Designing an antibody Fv against Sphingobacterium glutaredoxin

Target, glutaredoxin from Sphingobacterium: MARIIKFEKNDCVPCDQVSAYLDNKGISYERVNPFDEPELAVKFKVRTVPTVIVLNGEEIQHRIIGFKPQELEEAIAQ

Starting Fv, with each chain numbered sequentially: VH: EVQLQQSGPELVKPGASVKISCKASGYTFTGHHMNWVKQSHGKNLEWIGLINPGNGKTRYNQKFKGKATLTVDKSSRTAYMELLSLTSEDSAVYYCARYGKDSGEMDVWGAGTTVTVSS VL: DIQMTQTTSSLSASLGDRVTISCRASQDIEGYIHWYQQKPDGTVNLLIFYADELHSGVPSRFSGSGSGTDYSLTISNLEQEDIATYFCQQMFRSPWTFGGGTKLEIK

Co-folded model of the target and the binder:
């Protein structure tokens, strides 16, 4: 059971590109603003947006920094 | 071109309140959280809190809960801080500072607003 | 709260020198540290974020380093405009706390 967290903010073109990619693929994901939720940002070692974290249970399976369609495709295919 | 224009100096009496402003220009106001920082005696910096200008959500340093209230007016692109029940310990320079596009750095600061509490 | 300690409160150096300003955290902050410059007129500028990333427009003579609890800001080839007070700030755990500052003077 994969949990997908997208760290994002307003006024962020690559954040919008990641959302468009995931939405087009029909993927469910949680949206987190790291400035609103700094404890989560530190927990997952997120320093920039967009960052997509794919979890299996509590284990990080993928960390995708920026808009990287090939990395996103690989993460979703699992 | 990104600028934070703070309101001018305030001379206030103990027990009063004061509201200082920070007008933003040159960027999308709702895209960057606004922080407030206190500088005492020209040296010690303390983070007061922050506000998300998109939705008004705030986060405070516990030390300043009940002392400071943060608000925004999106139409005028202005952040406000109100300081309540002023004492001489509140005499300081107060800065607004926005977050940059990456987490956690305060990349643009206002020039500061001096608040002097005197009897 | 995480305490940030800048043991050196004042530093005097000559033009062209390399100076290093230290900052120690009371616990591991995993590189969640930023450096600010406050000019004598009160103007505050971001220099370095996340320990070692240079902010846009900051001269390359500024650099940051460190890990765990020990971090430093280095200014190579010191210039007159570098007269300022330098502050570190952690963003690992709220509340975000600052070091006490290191005032740099040119002799």
């Amino acid at each position: 059971m994969a949990r997908i967290i997208k760290f994002e903010k307003n006024d962020c073109v690559p954040c919008d590109q990641v959302s468009a990619y995931l939405d087009n693929k029909g993927i469910s994901y949680e949206r987190v603003n790291p400035f609103d939720e700094p404890e989560l940002a530190v927990k997952f070692k997120v320093r920039t947006v967009p960052t997509v974290i794919v979890l299996n249970g509590e284990e990080i399976q993928h960390r995708i920094i920026g808009f990287k369609p090939q990395e996103l495709e690989e993460a979703i295919a699992q | 071109e990104v600028q934070l224009q703070q309101s001018g100096p305030e001379l206030v009496k103990p027990g009063a309140s004061v509201k200082i402003s920070c007008k933003a220009s040159g960027y999308t106001f709702t895209g960057h959280h606004m922080n407030w920082v206190k500088q005492s005696h020209g040296k010690n910096l303390e983070w007061i809190g922050l506000i998300n200008p998109g939705n008004g959500k705030t986060r405070y340093n516990q030390k300043f809960k009940g002392k400071a209230t943060l608000t925004v007016d999106k139409s005028s692109r202005t952040a406000y801080m109100e300081l309540l029940s002023l004492t001489s310990e509140d005499s300081a320079v107060y800065y607004c500072a926005r977050y940059g596009k990456d987490s956690g750095e305060m990349d643009v600061w206002g020039a500061g607003t001096t608040v002097t509490v005197s009897s | 709260d995480i305490q940030m300690t800048q043991t050196t409160s004042s530093l005097s150096a000559s033009l062209g020198d390399r100076v290093t300003i230290s900052c120690r955290a009371s616990q591991d902050i995993e590189g969640y540290i930023h450096w600010y410059q406050q000019k004598p007129d009160g103007t505050v500028n971001l220099l370095i974020f996340y320990a070692d990333e240079l902010h846009s427009g900051v001269p390359s003579r500024f650099s940051g380093s460190g890990s765990g609890t020990d971090y430093s800001l280095t200014i190579s080839n010191l210039e007159q405009e570098d007269i300022a007070t330098y502050f570190c700030q952690q963003m690992f755990r709220s509340p975000w706390t600052f070091g006490g500052g290191t005032k740099l003077e040119i002799k």

All structures and binding outcomes here come from a prediction model, not from measurement.

Round 1. The mutation is H:G31T, in CDR-H1 (H: and L: mark the heavy and light chains; target residues have no prefix). The glycine's backbone hydrogen-bonds to K9. Computed binding goes down, and the starting design remains the parent. Threonine lies against D11 without the K9 bond, while H:T28 leaves D11 and H:R59 loses its bond to the D36 backbone. The added side chain may crowd this target loop.

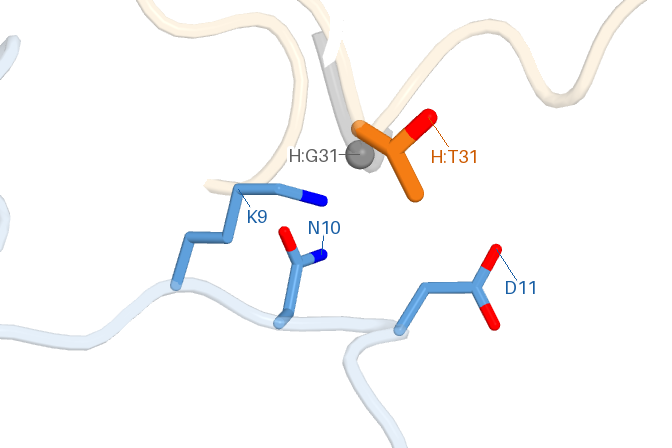
H:G31T beside K9, N10 and D11, with the old side chain gray, the new one orange and target residues blue. Here and below, any dashes link polar atoms that lie close in one sampled model; the text follows the consensus of the predictions, so the two can differ.

Round 2. H:R59Q in CDR-H2 comes with L:Y50N in CDR-L2. The arginine bonds to the D36 backbone, rests on P38 and forms a salt bridge with E39; the tyrosine lies against R47. Computed binding goes down sharply, and both are discarded. The model cannot place the Fv reliably. Losing either the charge or the ring could be responsible.

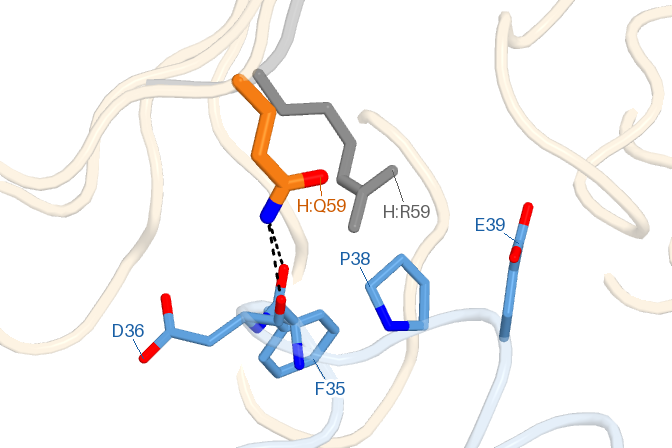
H:R59Q with F35, D36, P38 and E39.

Round 3. L:Y32I replaces a CDR-L1 tyrosine that covers V42 and R47. The variant is far inferior by the computed score and is dropped. Again no dependable complex emerges. Isoleucine is hydrophobic, but probably lacks the reach and flat face this patch needs.

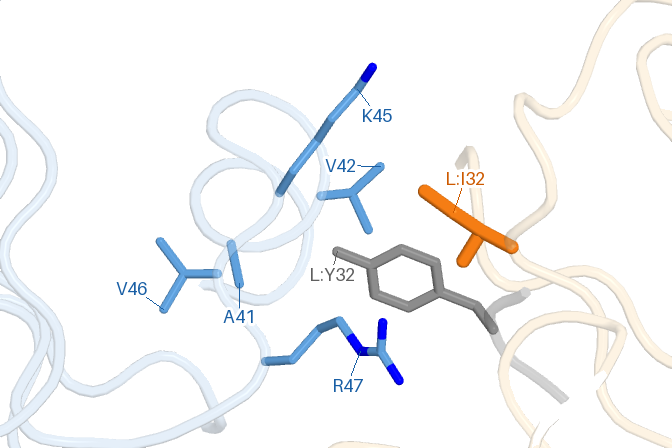
L:Y32I with A41, V42, K45, V46 and R47.

Round 4. H:S103G and H:G104A change neighbors in CDR-H3. The serine grazes F35 and R47, and the glycine only F35. Computed binding is about level, so the parent stays. The new residues make the same faint contacts, and both seem too small to add useful surface.

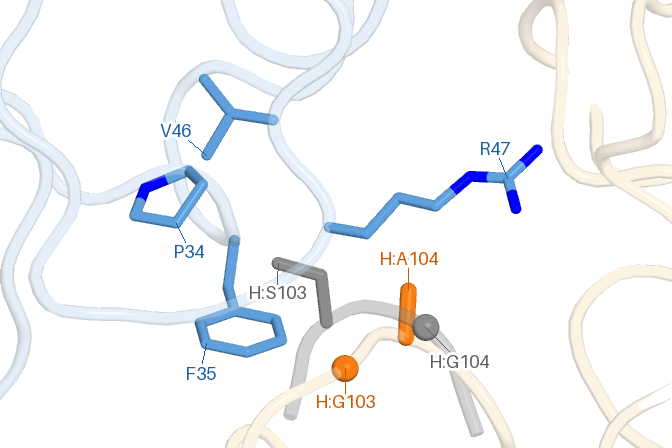
H:S103G and H:G104A with P34, F35, V46 and R47.

Round 5. H:S103T adds a methyl group to that lightly touching serine. Computed binding hardly moves, and the mutation is not kept. Threonine still only brushes F35 and R47. The H:G31 bond to K9 and the H:R59 bond to D36 both disappear, so their loss alone is unlikely to explain round 1.

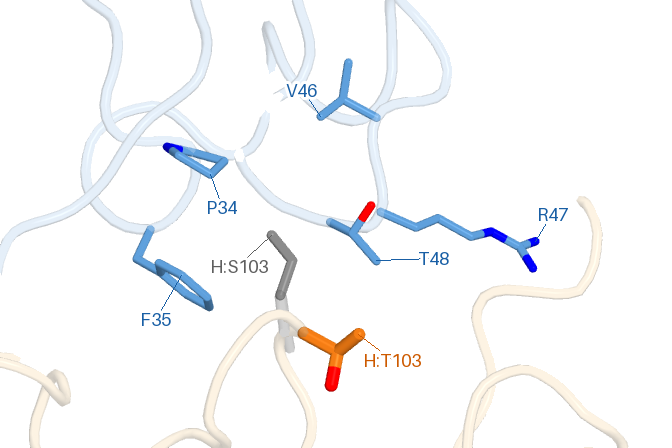
H:S103T with P34, F35, V46, R47 and T48.

Round 6. H:G104P replaces the CDR-H3 glycine that skims F35. Computed binding goes up, and this variant becomes the parent. Proline sits against F35, and the backbone of H:D102 gains a hydrogen bond to T48. Its ring likely supplies nonpolar surface while stiffening the loop in a useful shape.

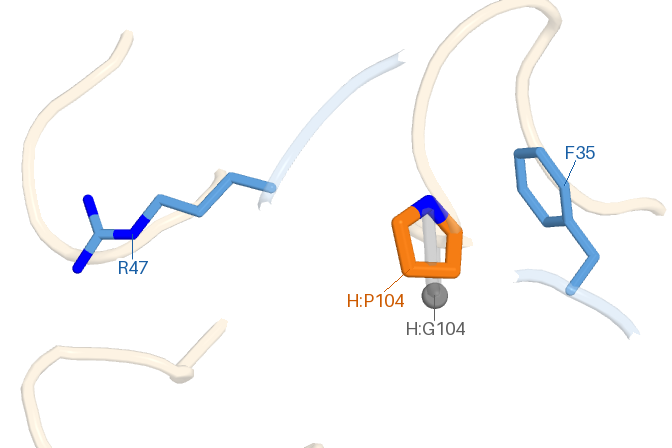
H:G104P with F35 and R47.

Round 7. H:K101H alters a CDR-H3 lysine that forms a salt bridge with D11 and bonds to its backbone. The lysine's own backbone bonds to K9, but the two positive charges lie close together. The variant is superior by the computed score and is carried forward. Histidine hydrogen-bonds to K9 and the D11 backbone and touches C12. Relief from repulsion, with the added packing, plausibly outweighs the lost salt bridge.

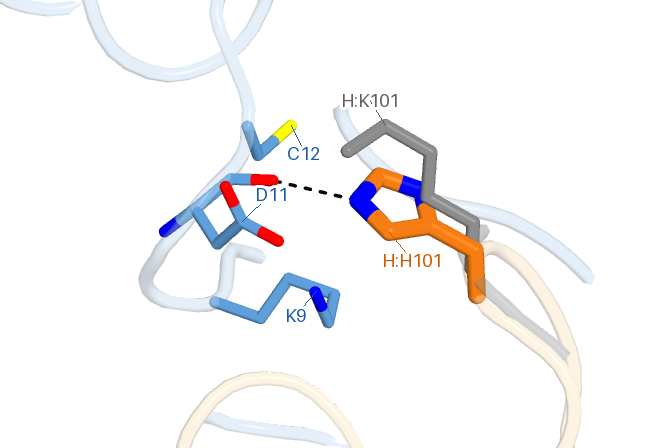
H:K101H with K9, D11 and C12.

Round 8. H:N52F replaces a CDR-H2 asparagine that hydrogen-bonds to D36. Computed binding goes down steeply, and the parent stands. Phenylalanine rests on N10 instead, and H:K57 loses a salt bridge with E37, although L:Y32 picks up contact with R47. A bulky ring that cannot replace the hydrogen bond probably suits this polar spot poorly.

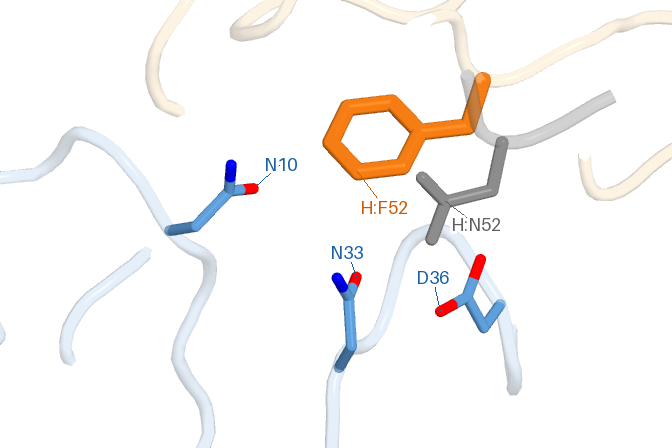
H:N52F with N10, N33 and D36.

Round 9. H:S103F puts an aromatic ring where serine brushes F35 and R47. By the computed score it is far inferior, and it is set aside. The ring reaches P34 and A41, but H:H101 loses C12 and the D11 backbone, and H:D102 loses T48. Accommodating it seems to pull CDR-H3 out of position.

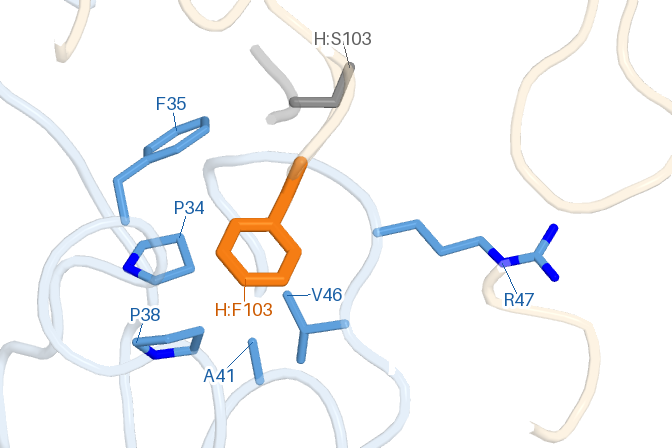
H:S103F with P34, F35, P38, A41, V46 and R47.

Round 10. H:G54D in CDR-H2 is paired with L:Y32W. The glycine has no consistent target contact, and in this parent the tyrosine rests on V42. Computed binding goes up, and both mutations enter the parent. Aspartate meets N10, tryptophan spreads over A41, V42, V46 and R47, and H:H33 gains a bond to the F35 backbone. A benefit from the broader ring would fit round 3, but neither mutation is tested alone.

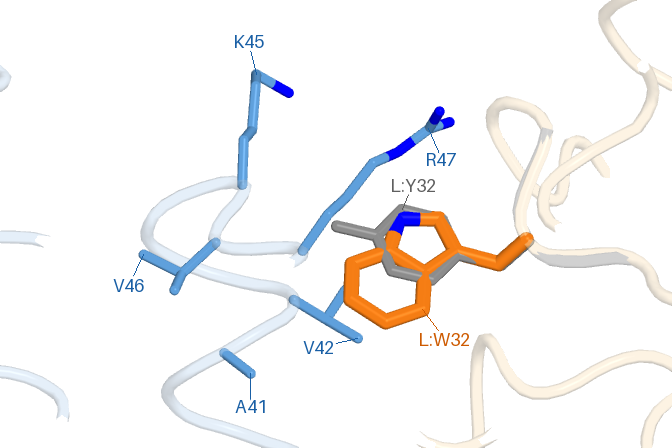
L:Y32W with A41, V42, K45, V46 and R47.

Round 11. H:S103V revisits the serine at the edge of F35 and R47. Computed binding goes down, so serine stays. Valine touches them just as faintly, while the bonds from H:H33 to F35 and from H:D102 to T48 vanish. Similarly shaped threonine is tolerated on an earlier parent, so hydrophobicity may matter more than size here.

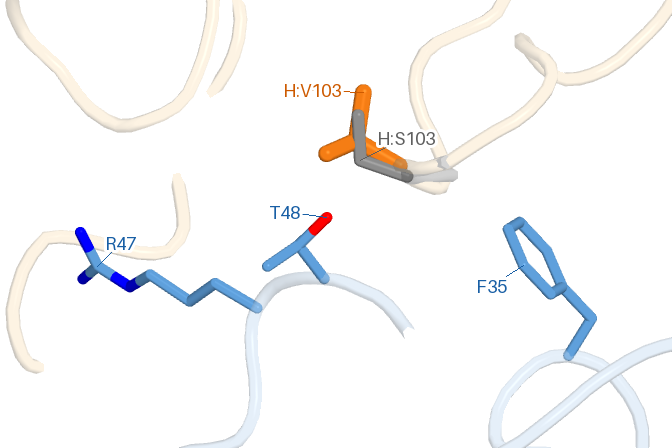
H:S103V with F35, R47 and T48.

Round 12. H:D102W replaces a CDR-H3 aspartate whose backbone bonds to T48. The computed score is essentially unchanged, and the parent is retained. Tryptophan keeps that bond, lies against P14 and V49, and adds a backbone-to-backbone bond with V49. Next door, H:H101 settles against D11 but loses C12 and its K9 bond. The gains and losses appear to cancel.

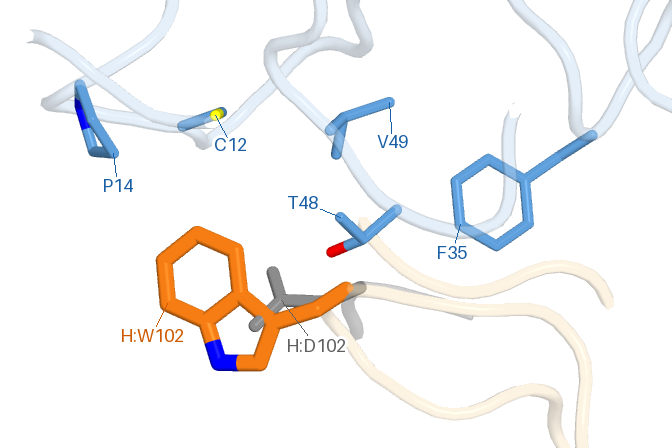
H:D102W with C12, P14, F35, T48 and V49.

Round 13. H:P104Q comes with L:Y50D. The proline rests on F35; the tyrosine lies along R47 and bonds to its backbone. The pair is inferior by the computed score, and neither is kept. Glutamine still touches F35 and bonds to the P34 backbone, aspartate forms a salt bridge with R47, and H:T28 bonds to D11. However, H:H33 loses its F35 backbone bond, and H:H101 loses its K9 bond and C12. A looser CDR-H3, the missing tyrosine ring, or both could be the cause.

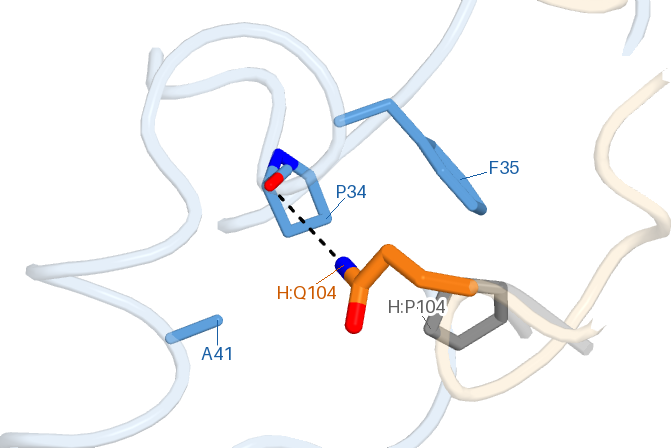
H:P104Q with P34, F35 and A41.

Round 14. H:D54R reverses the charge of the aspartate resting on N10. Computed binding goes down, and aspartate remains. Arginine both touches and hydrogen-bonds to N10, but H:T28 leaves D11, the H:T30 backbone releases N10, and H:H33 loses its F35 backbone bond. The long side chain may displace neighboring CDR-H1.

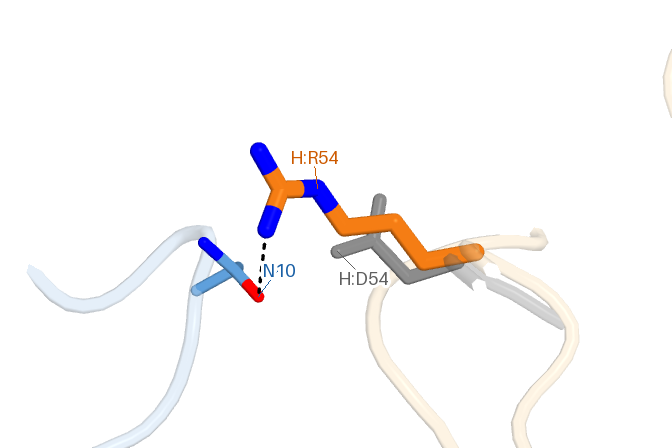
H:D54R with N10.

Round 15. H:N55Y in CDR-H2 accompanies L:F92M in CDR-L3. The asparagine grazes D36, and the phenylalanine sits on V42. Computed binding holds steady, and neither is adopted. Tyrosine finds no lasting contact, while methionine takes over V42, suggesting that this contact need not be aromatic. The H:D102 bond to T48 is lost without evident cost.

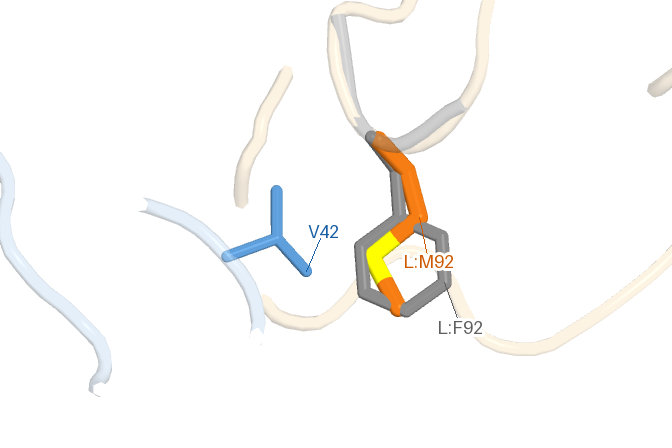
L:F92M with V42.

Round 16. L:E30D shortens a CDR-L1 glutamate that forms a salt bridge with K45 and bonds to R47 through its own backbone. By the computed score the variant is on a par with the parent, which stays. Aspartate keeps the R47 bond but not the salt bridge, so that charge pair seems to contribute little.

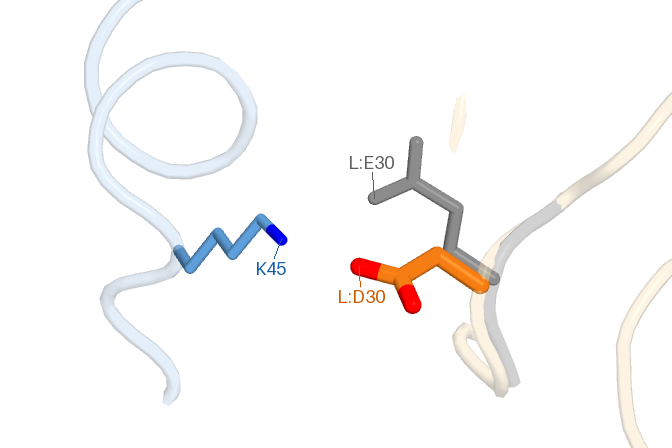
L:E30D with K45.

Round 17. H:G100Y and H:S103R enlarge two CDR-H3 residues that lightly touch F35, with the serine also brushing R47. Computed binding is about the same, and the parent is kept. Tyrosine makes no stable contact, arginine lies against T48, and H:D102 gains a hydrogen bond to T48. At least in this pairing, H:103 accepts a long polar side chain.

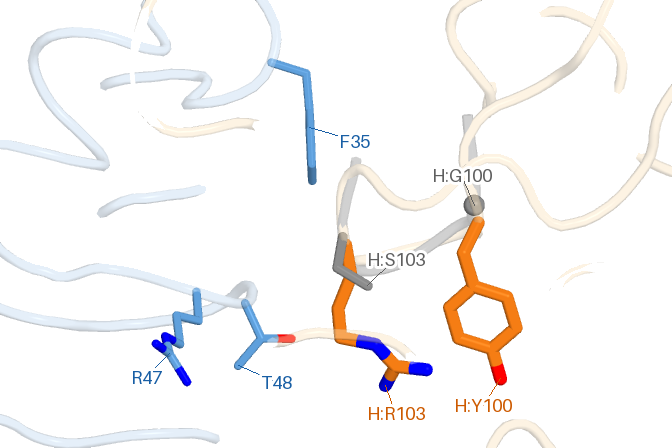
H:S103R and H:G100Y with F35, R47 and T48.

The best design is the parent from round 10, carrying H:G54D, H:K101H, H:G104P and L:Y32W. Its complex is confidently modelled, and its computed binding is far above that of the start.

Final Fv: VH: EVQLQQSGPELVKPGASVKISCKASGYTFTGHHMNWVKQSHGKNLEWIGLINPDNGKTRYNQKFKGKATLTVDKSSRTAYMELLSLTSEDSAVYYCARYGHDSPEMDVWGAGTTVTVSS VL: DIQMTQTTSSLSASLGDRVTISCRASQDIEGWIHWYQQKPDGTVNLLIFYADELHSGVPSRFSGSGSGTDYSLTISNLEQEDIATYFCQQMFRSPWTFGGGTKLEIK

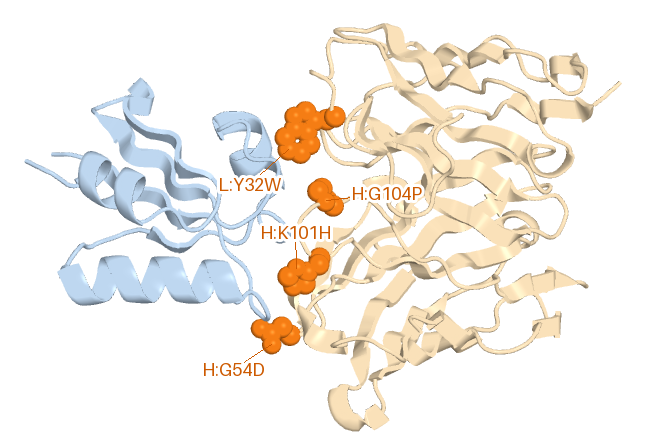
The whole final complex, with the target pale blue, the binder pale orange and side chains that differ from the start as orange spheres.

The predictions favor a binder that surrounds F35 with rings, here H:H33, H:Y99 and H:P104. The H:H33 bond to the F35 backbone is worth watching, since computed binding goes down in every round that loses it. The acidic residues nearby suit polar partners: H:H33 and H:N52 for D36, and H:R59 for E39, though the arginine is never changed alone. Beside K9, D11 and C12, histidine is preferred to lysine at H:101.

In the light chain, the predictions favor a broad aromatic at L:32 over V42 and R47, with nonpolar support from L:92 on V42 and L:W96 on P38. Tyrosine is the safer choice at L:50, although both replacements come with a second mutation. The salt bridge to K45 appears dispensable.

The substitutions to avoid, as modelled, are threonine at H:31, phenylalanine at H:52, arginine at H:54, isoleucine at L:32, and valine or phenylalanine at H:103, where glycine and polar residues are tolerated. A new contact is a poor guide on its own, because on this target it often comes at the expense of existing ones.